# Side-chain substitutions in a minibinder for a Ruminococcus callidus hint domain protein

Target sequence: MATIALYKDKLNGVGGLIDNIIKSSNNLDTQLGTLKSTLQGVSNSTYNLQDTVNSISSSSKTEKEKVNDLKKLNKQVTEFITTTVKRDNSARDEINKSKKDFYAKVQLFKAGLRKKCHRKDCG

Starting binder sequence: SLLSDIIDIIQKVLKSMRKDVRDVLDVALDKAKKGGLSDKDIKKLEKQLKKIDADTLKEFEKNKKDIVKLEKDDD

Folding the sequences together gives this model.
Amino acid sequence: MATIALYKDKLNGVGGLIDNIIKSSNNLDTQLGTLKSTLQGVSNSTYNLQDTVNSISSSSKTEKEKVNDLKKLNKQVTEFITTTVKRDNSARDEINKSKKDFYAKVQLFKAGLRKKCHRKDCG
Amino acid sequence: SLLSDIIDIIQKVLKSMRKDVRDVLDVALDKAKKGGLSDKDIKKLEKQLKKIDADTLKEFEKNKKDIVKLEKDDD
């Protein structure tokens, strides 16, 4: 078992990584918004660019749901770190219980993510 | 390990987001070309799509690199 201090550092690194991915998603959302505006500006009764605008909006919504799932995971990681630090001077059984409970939440999150990604596309 | 499982989840989400971007950009270009847009409007759209693809690829690769760094210490 890695020391509690080492695990804390690694799990804080996960939080930073998730934050950076969220920032990347926000940048993409801005660029997709600009793209939608361009397509709307050139759309007319002659071409079916409204379907494309709708598809971009649907894709943006799907990405925001994935980002919300990452925010949820980040919250679970943070709560695990906080609980583990509080129990650092506690019996080892309490720390192991906390790890077990957190791992179960991660497995549930993993299962939910597969429903939002097609198996072939996520595998 | 627990950390490895968390990293795997993050990698799958990141990969899925990159695929979503590629799919959206490919569909947008194809529909615009079939929609009879002027050469000027197609060229403007292509420039914008290339910029989005390049910018998001850069972010994707940076995030991938950060994952690899974190994963290396999970031995």

The target is a Hedgehog/intein hint domain protein from Ruminococcus callidus, or possibly one domain of it. The site is mostly helical, with hydrophobic target residues such as V14, L17, I21, L35 and L39 among polar ones such as S24 and K66. The 75-residue binder meets it with two helices joined by a loop.

All structures and binding outcomes here are computed, and none has been measured. Each trial alters the template, meaning the best design so far, and is compared with it. Residues belong to the binder unless assigned to the target.

## Trial 1

What does D20N/I67L do to the starting design?

Predicted affinity stays about the same, and the start remains the template. In helix 1, N20 trades a salt bridge with target K66 for hydrogen bonds to target S59 and E63, perhaps an even exchange. In helix 2, L67 rests against target L17 as isoleucine does.

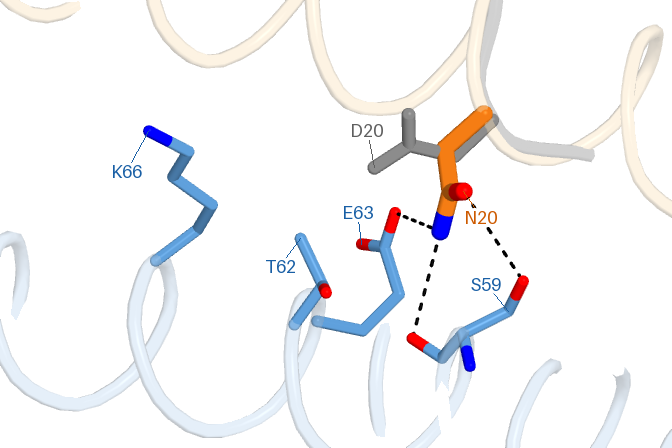
D20N, with the old side chain in gray, the new one in orange, and target S59, T62, E63 and K66 in blue. Dashes in these pictures mark polar contacts in a single prediction; the text counts only contacts that most of the models share.

## Trial 2

How does K12A/S16A/Q48R fare?

The modelled interaction gets weaker. A12 removes a positive charge near target R114, but A16 cannot keep serine's hydrogen bond to target K66. On helix 2, R48 still bonds to target T38 while losing target L35 and the backbone of target T34. These losses may outweigh any relief from repulsion.

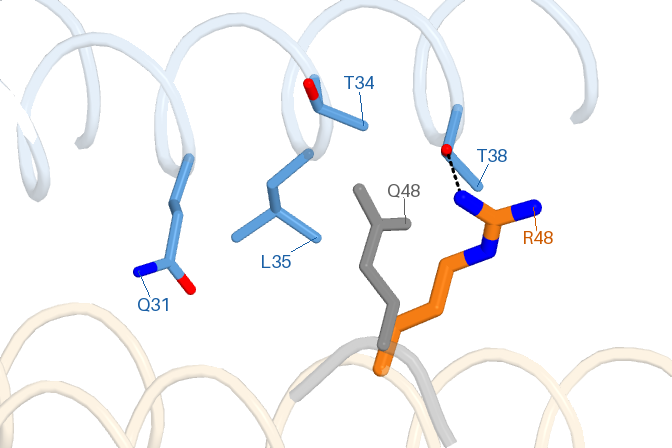
Q48R beside target Q31, T34, L35 and T38.

## Trial 3

What follows from I52V/L70Y, both in helix 2?

Predicted affinity falls. The shorter V52 keeps target Q31 but no longer reaches target L35, which Q48 also loses. Y70 retains leucine's partners and adds target L17. Thinner packing around target L35 is a plausible cause, although the bulky tyrosine could contribute.

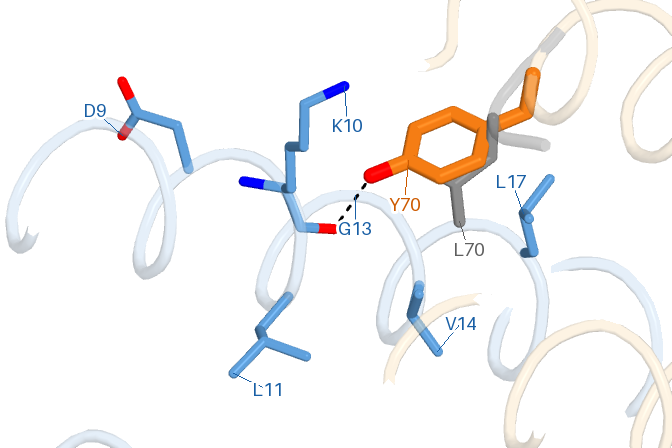
L70Y near target K10, G13, V14 and L17.

## Trial 4

What is the effect of D8Y/I9N/E59L?

The modelled interaction weakens. Y8 finds no lasting partner, and L59 touches target S24 without hydrogen bonding. N9 stays against target F109 and K110 and adds target L113, but placing an amide in this largely hydrophobic setting is probably costly. Nearby, D5 loses its hydrogen bonds to target Y103 and Q107.

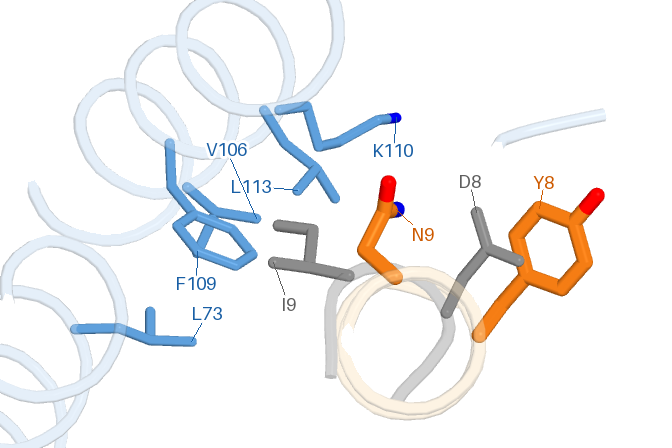
I9N and D8Y with target L73, V106, F109, K110 and L113.

## Trial 5

How does K31H/S38P/E59D compare with the template?

Predicted affinity rises, and this design becomes the template. Where K31 only grazes the surface, H31 in helix 1 lies against target T52 and hydrogen bonds to it. In the loop, P38 meets target Y47, giving the aromatic ring a nonpolar partner. D59 still touches target S24 but loses the hydrogen bond. The new contacts likely explain the gain, though no substitution is tested alone.

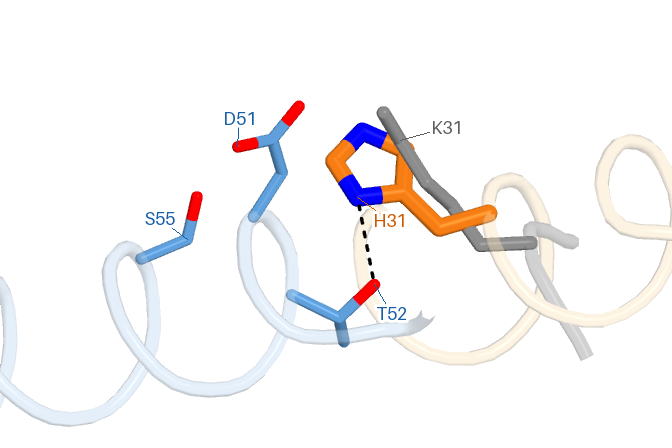
K31H beside target D51, T52 and S55.

## Trial 6

What happens with L14F/G35A/I67L?

The modelled interaction gets weaker. F14 keeps target I21, L67 keeps target L17, and A35, at the end of helix 1, only skims the target loop, much as glycine does. The contacts do not explain the decline.

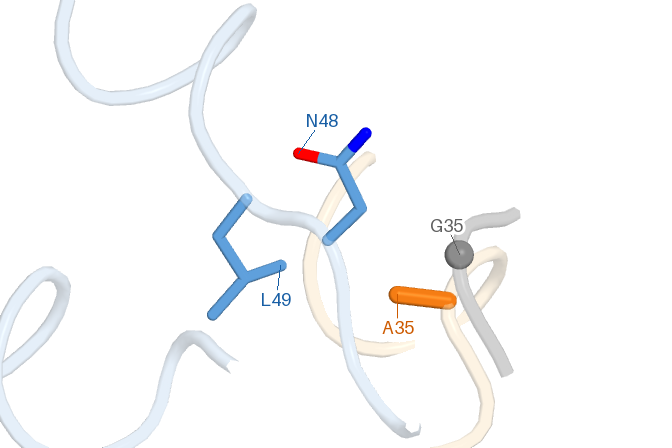
G35A near target N48 and L49.

## Trial 7

What does L2K/L25F do in helix 1?

It lowers predicted affinity. L2 nestles among target Y7, F80, F102 and Y103, whereas K2 keeps only the last of these. A charged side chain probably suits this aromatic cluster poorly. F25 has no persistent target contact, and the leucine it replaces is itself marginal to the interface.

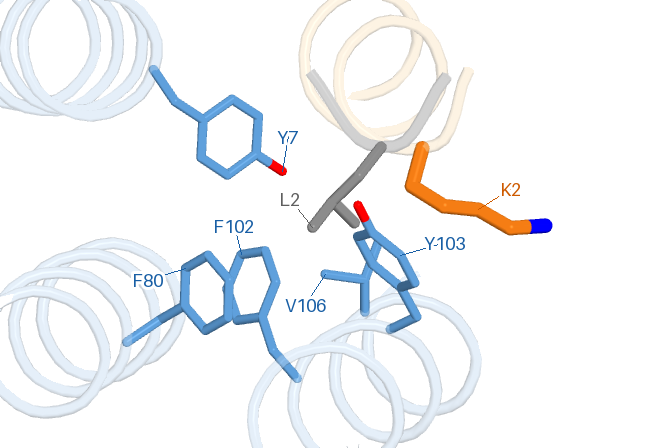
L2K with target Y7, F80, F102, Y103 and V106.

## Trial 8

How does the template respond to L14K/A28G/L37F?

Predicted affinity falls sharply. K14 still touches target I21 but brings a charge to a hydrophobic surface, and M17 loses that same partner. G28 remains peripheral and may loosen helix 1. In the loop, F37 keeps target V42, Y47 and L49. Burial of the lysine is a reasonable suspect, though the effects cannot be separated.

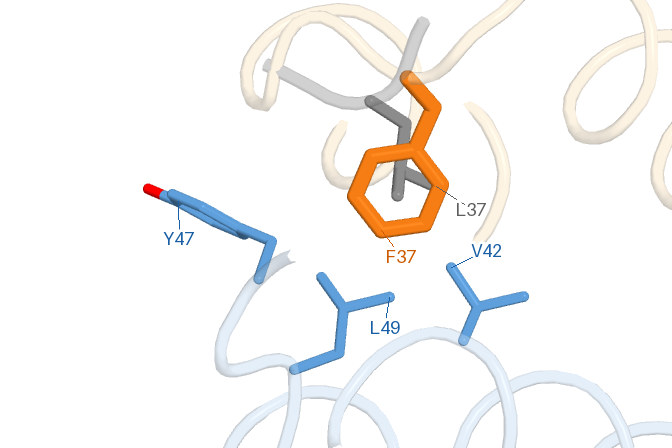
L37F against target V42, Y47 and L49.

## Trial 9

What comes of L3I/D5N/L37F?

The modelled interaction becomes weaker. I3 keeps target K10 and exchanges a backbone hydrogen bond to target Y7 for packing. N5 loses aspartate's hydrogen bond to target Y103, along with a negative charge near target K110, which may account for the result. F37 again preserves leucine's partners, but a cost from its bulk remains possible.

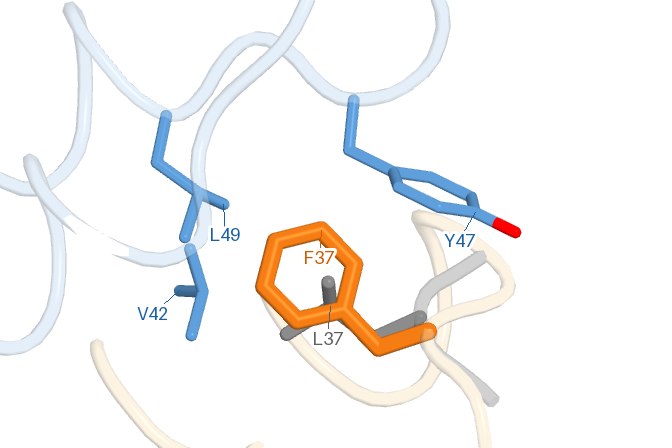
L37F with target V42, Y47 and L49 around it.

## Trial 10

What is the result of I6T/A28R/D55N?

The modelled interaction gets much weaker. I6 fits against target V14 and F102, while the smaller, polar T6 hardly engages the target. R28 reaches target S55, and N55, like aspartate, only brushes target Q31. Lost hydrophobic packing at position 6 seems important, although V24 and L37 also slip from target I56 and Y47, respectively.

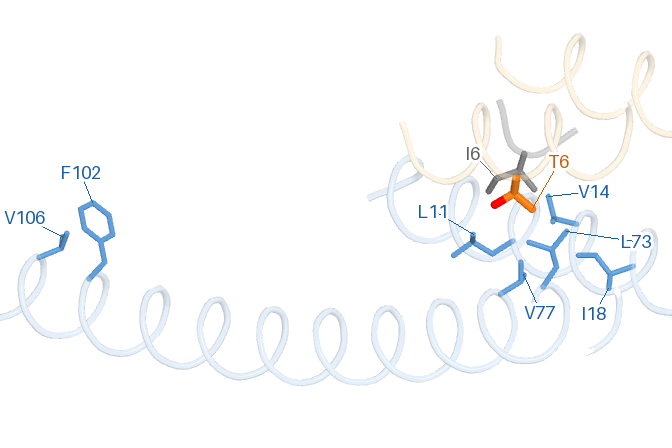
I6T among target V14, L73, V77, F102 and V106.

## Trial 11

Where does I9L/L45Q/D55H leave predicted affinity?

It falls a long way. L9 keeps target F109 and K110, and H55 gains packing against target Q31. In helix 2, however, Q45 all but loses leucine's contact with target L39. Breaking that hydrophobic pairing is the likeliest explanation.

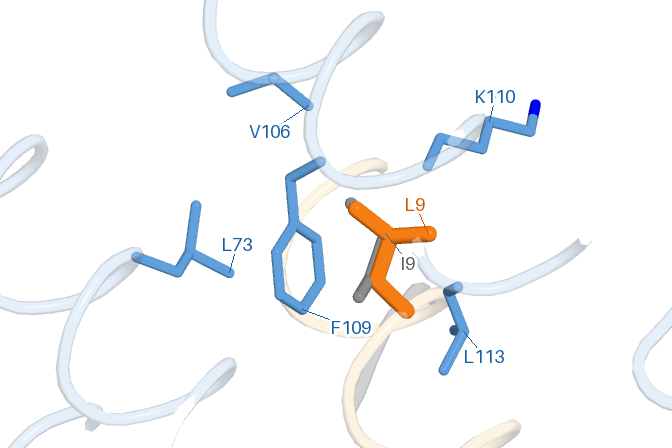
I9L beside target L73, V106, F109, K110 and L113.

## Trial 12

How does P38Y/L45A/L70V perform?

Predicted affinity drops steeply. Y38 keeps proline's partner, target Y47, but A45 is too short to press against target L39. V70 shifts from target G13 and V14 to target L17. Another large loss involving position 45 suggests that leucine matters there, with the caveat that other residues change too.

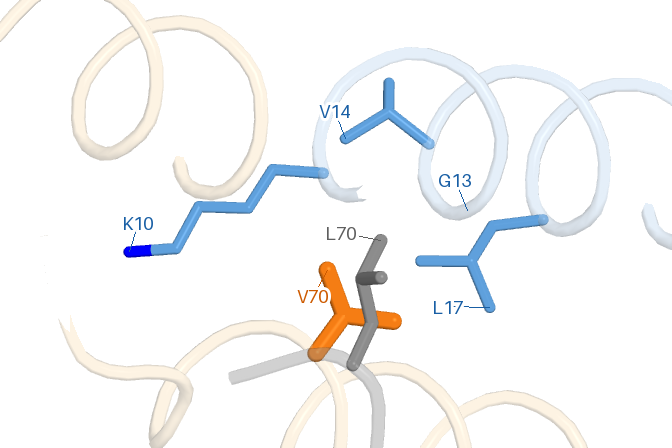
L70V near target K10, G13, V14 and L17.

## Trial 13

What does L37V/Q48T/D55N do?

The modelled interaction is essentially unchanged, so the template stays. V37 holds target Y47 and L49 but gives up target V42, which D41 now touches. T48 lies against target T38, without glutamine's hydrogen bond or its contact with target L35. N55 remains peripheral. A smaller hydrophobic residue appears acceptable at position 37.

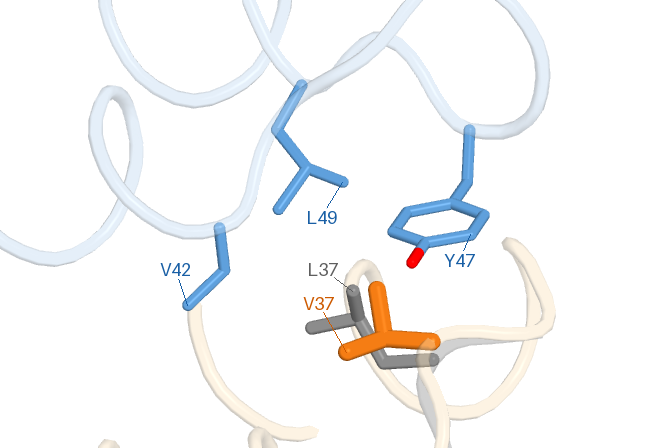
L37V beside target V42, Y47 and L49.

## Trial 14

What follows from D20T/A28R/G35M along helix 1?

Predicted affinity falls despite new contacts. R28 hydrogen bonds to target S55, and M35 spreads over target Y47, N48 and L49. T20 swaps the salt bridge with target K66 for a hydrogen bond to target E63. Meanwhile M17 loses target I21 and E63, and V24 loses target S59, so the gains may come at the expense of fit in the middle of the helix.

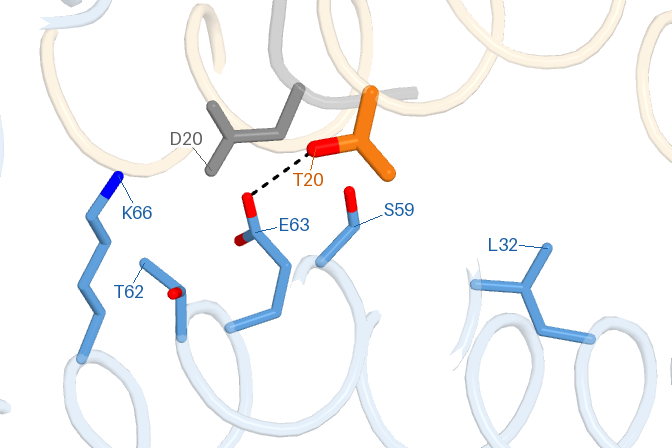
D20T with target L32, S59, T62, E63 and K66.

## Trial 15

How does L37K/L49V affect the modelled interaction?

It gets far weaker. K37 keeps target Y47 but loses target V42 and L49. On helix 2, the binder's V49 scarcely reaches target L35, which leucine contacts. Both substitutions remove hydrophobic packing, and either or both could be responsible.

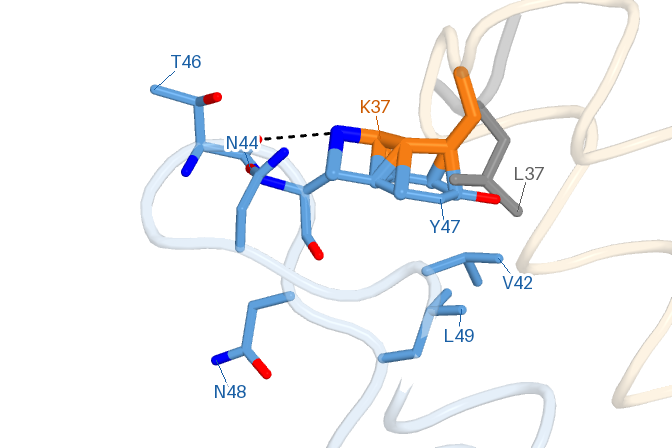
L37K near target V42, Y47, N48 and L49.

## Trial 16

What happens with I6A/N63T/I67M?

Predicted affinity declines. A6 retains target V14 but loses target F102. In helix 2, T63 keeps target I21 and adds target L17 while giving up a hydrogen bond to target S24. M67 stays on target L17. The result fits a need for hydrophobic bulk at position 6, though the lost bond may also count.

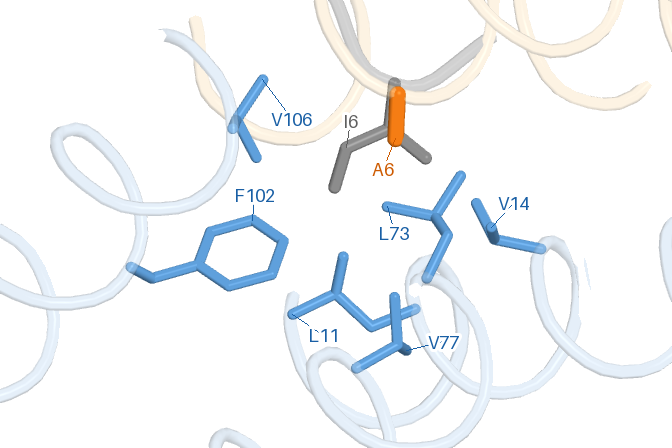
I6A among target V14, L73, V77, F102 and V106.

## Trial 17

How does S16W/D20Y/D59Q fare?

Predicted affinity holds roughly level, and the template is kept. W16 covers target T62, E63 and K66, while Y20 reaches target L28 and L32 and bonds to the backbone of target S60. Q59 hydrogen bonds to target S24. These gains may be offset by losing the hydrogen bond and salt bridge that S16 and D20 make with target K66.

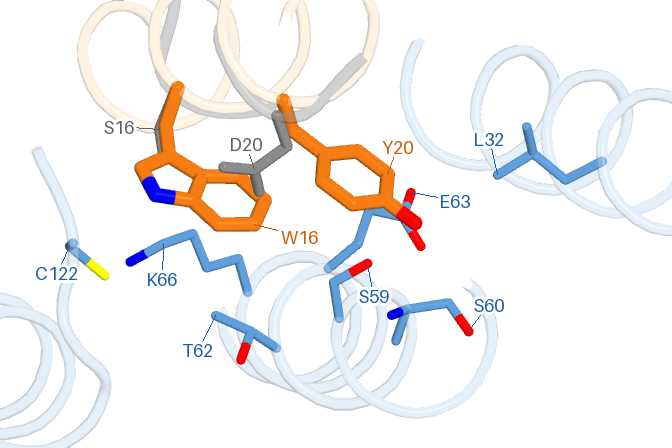
D20Y and S16W with target L32, S59, S60, T62, E63 and K66.

## Trial 18

What is the effect of V13I/G35E?

The modelled interaction gets stronger, making this the new template. I13 keeps valine's contact with target L70, with slightly more hydrophobic bulk. Where glycine hardly meets the target loop, E35 lies along target N48 and L49 and hydrogen bonds to the backbone of the former. That added grip is a plausible cause, but the pair shares the credit.

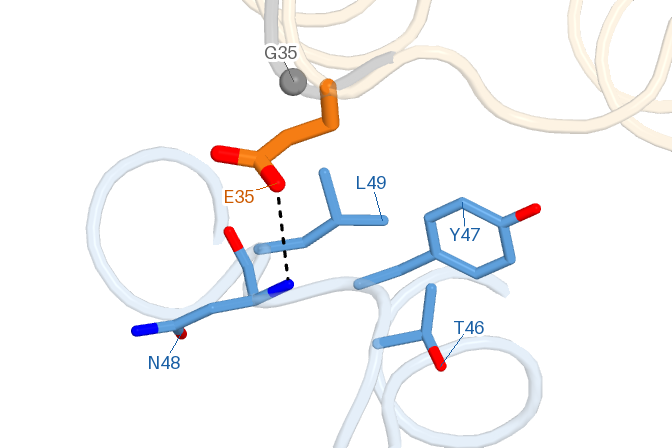
G35E beside target T46, Y47, N48 and L49.

## Trial 19

What comes of L3I/D66E/I67A?

The modelled interaction stays about as strong, and the substitutions are not carried forward. I3 keeps target K10 and adds target Y7. A67 largely withdraws from target L17, but E66 and L70 now touch that residue, which may compensate.

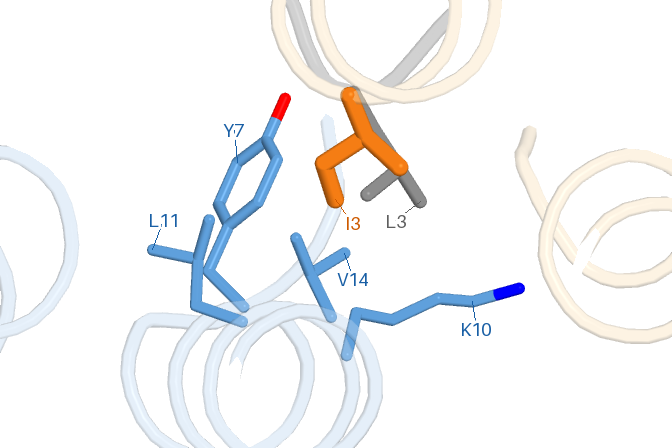
L3I near target Y7, K10, L11 and V14.

## The best design and what the target favors

The best design comes from trial 18 and carries V13I/K31H/G35E/S38P/E59D. Its predicted affinity is far above that of the start, and its interface is modelled with confidence.

Final sequence: SLLSDIIDIIQKILKSMRKDVRDVLDVALDHAKKEGLPDKDIKKLEKQLKKIDADTLKDFEKNKKDIVKLEKDDD

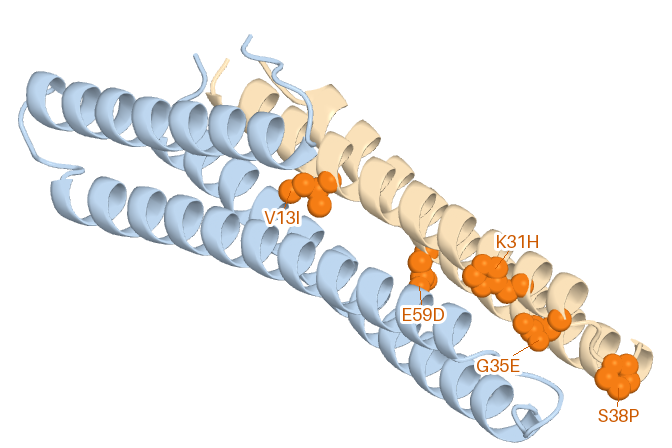
The whole final complex, with the target in pale blue, the binder in pale orange and side chains that differ from the start as orange spheres.

Because every trial combines substitutions, preferences at single positions are inferences. The predictions favor a long hydrophobic face. On helix 1, L2, I6 and I9 meet the target region around F102, Y103 and F109, I13 meets target L70, and L14 meets target I21. Leucine or valine at loop position 37 covers target Y47 and L49. On helix 2, L45, L49 and I52 cover target L39 and L35.

Around this core, the predictions favor contact with the target's loop and the helix after it: histidine at 31 and glutamate at 35 for hydrogen bonding, and proline at 38 against target Y47. D5 also seems worth keeping for its polar contacts, while positions 20, 59 and 67 tolerate several side chains.

The changes to avoid, according to the predictions, are charged or polar residues at 2, 6, 9, 14, 37 and 45, and shorter side chains at 6, 45, 49 and 52. Extra contacts alone do not ensure higher predicted affinity, and the favored designs add them while leaving the hydrophobic face intact.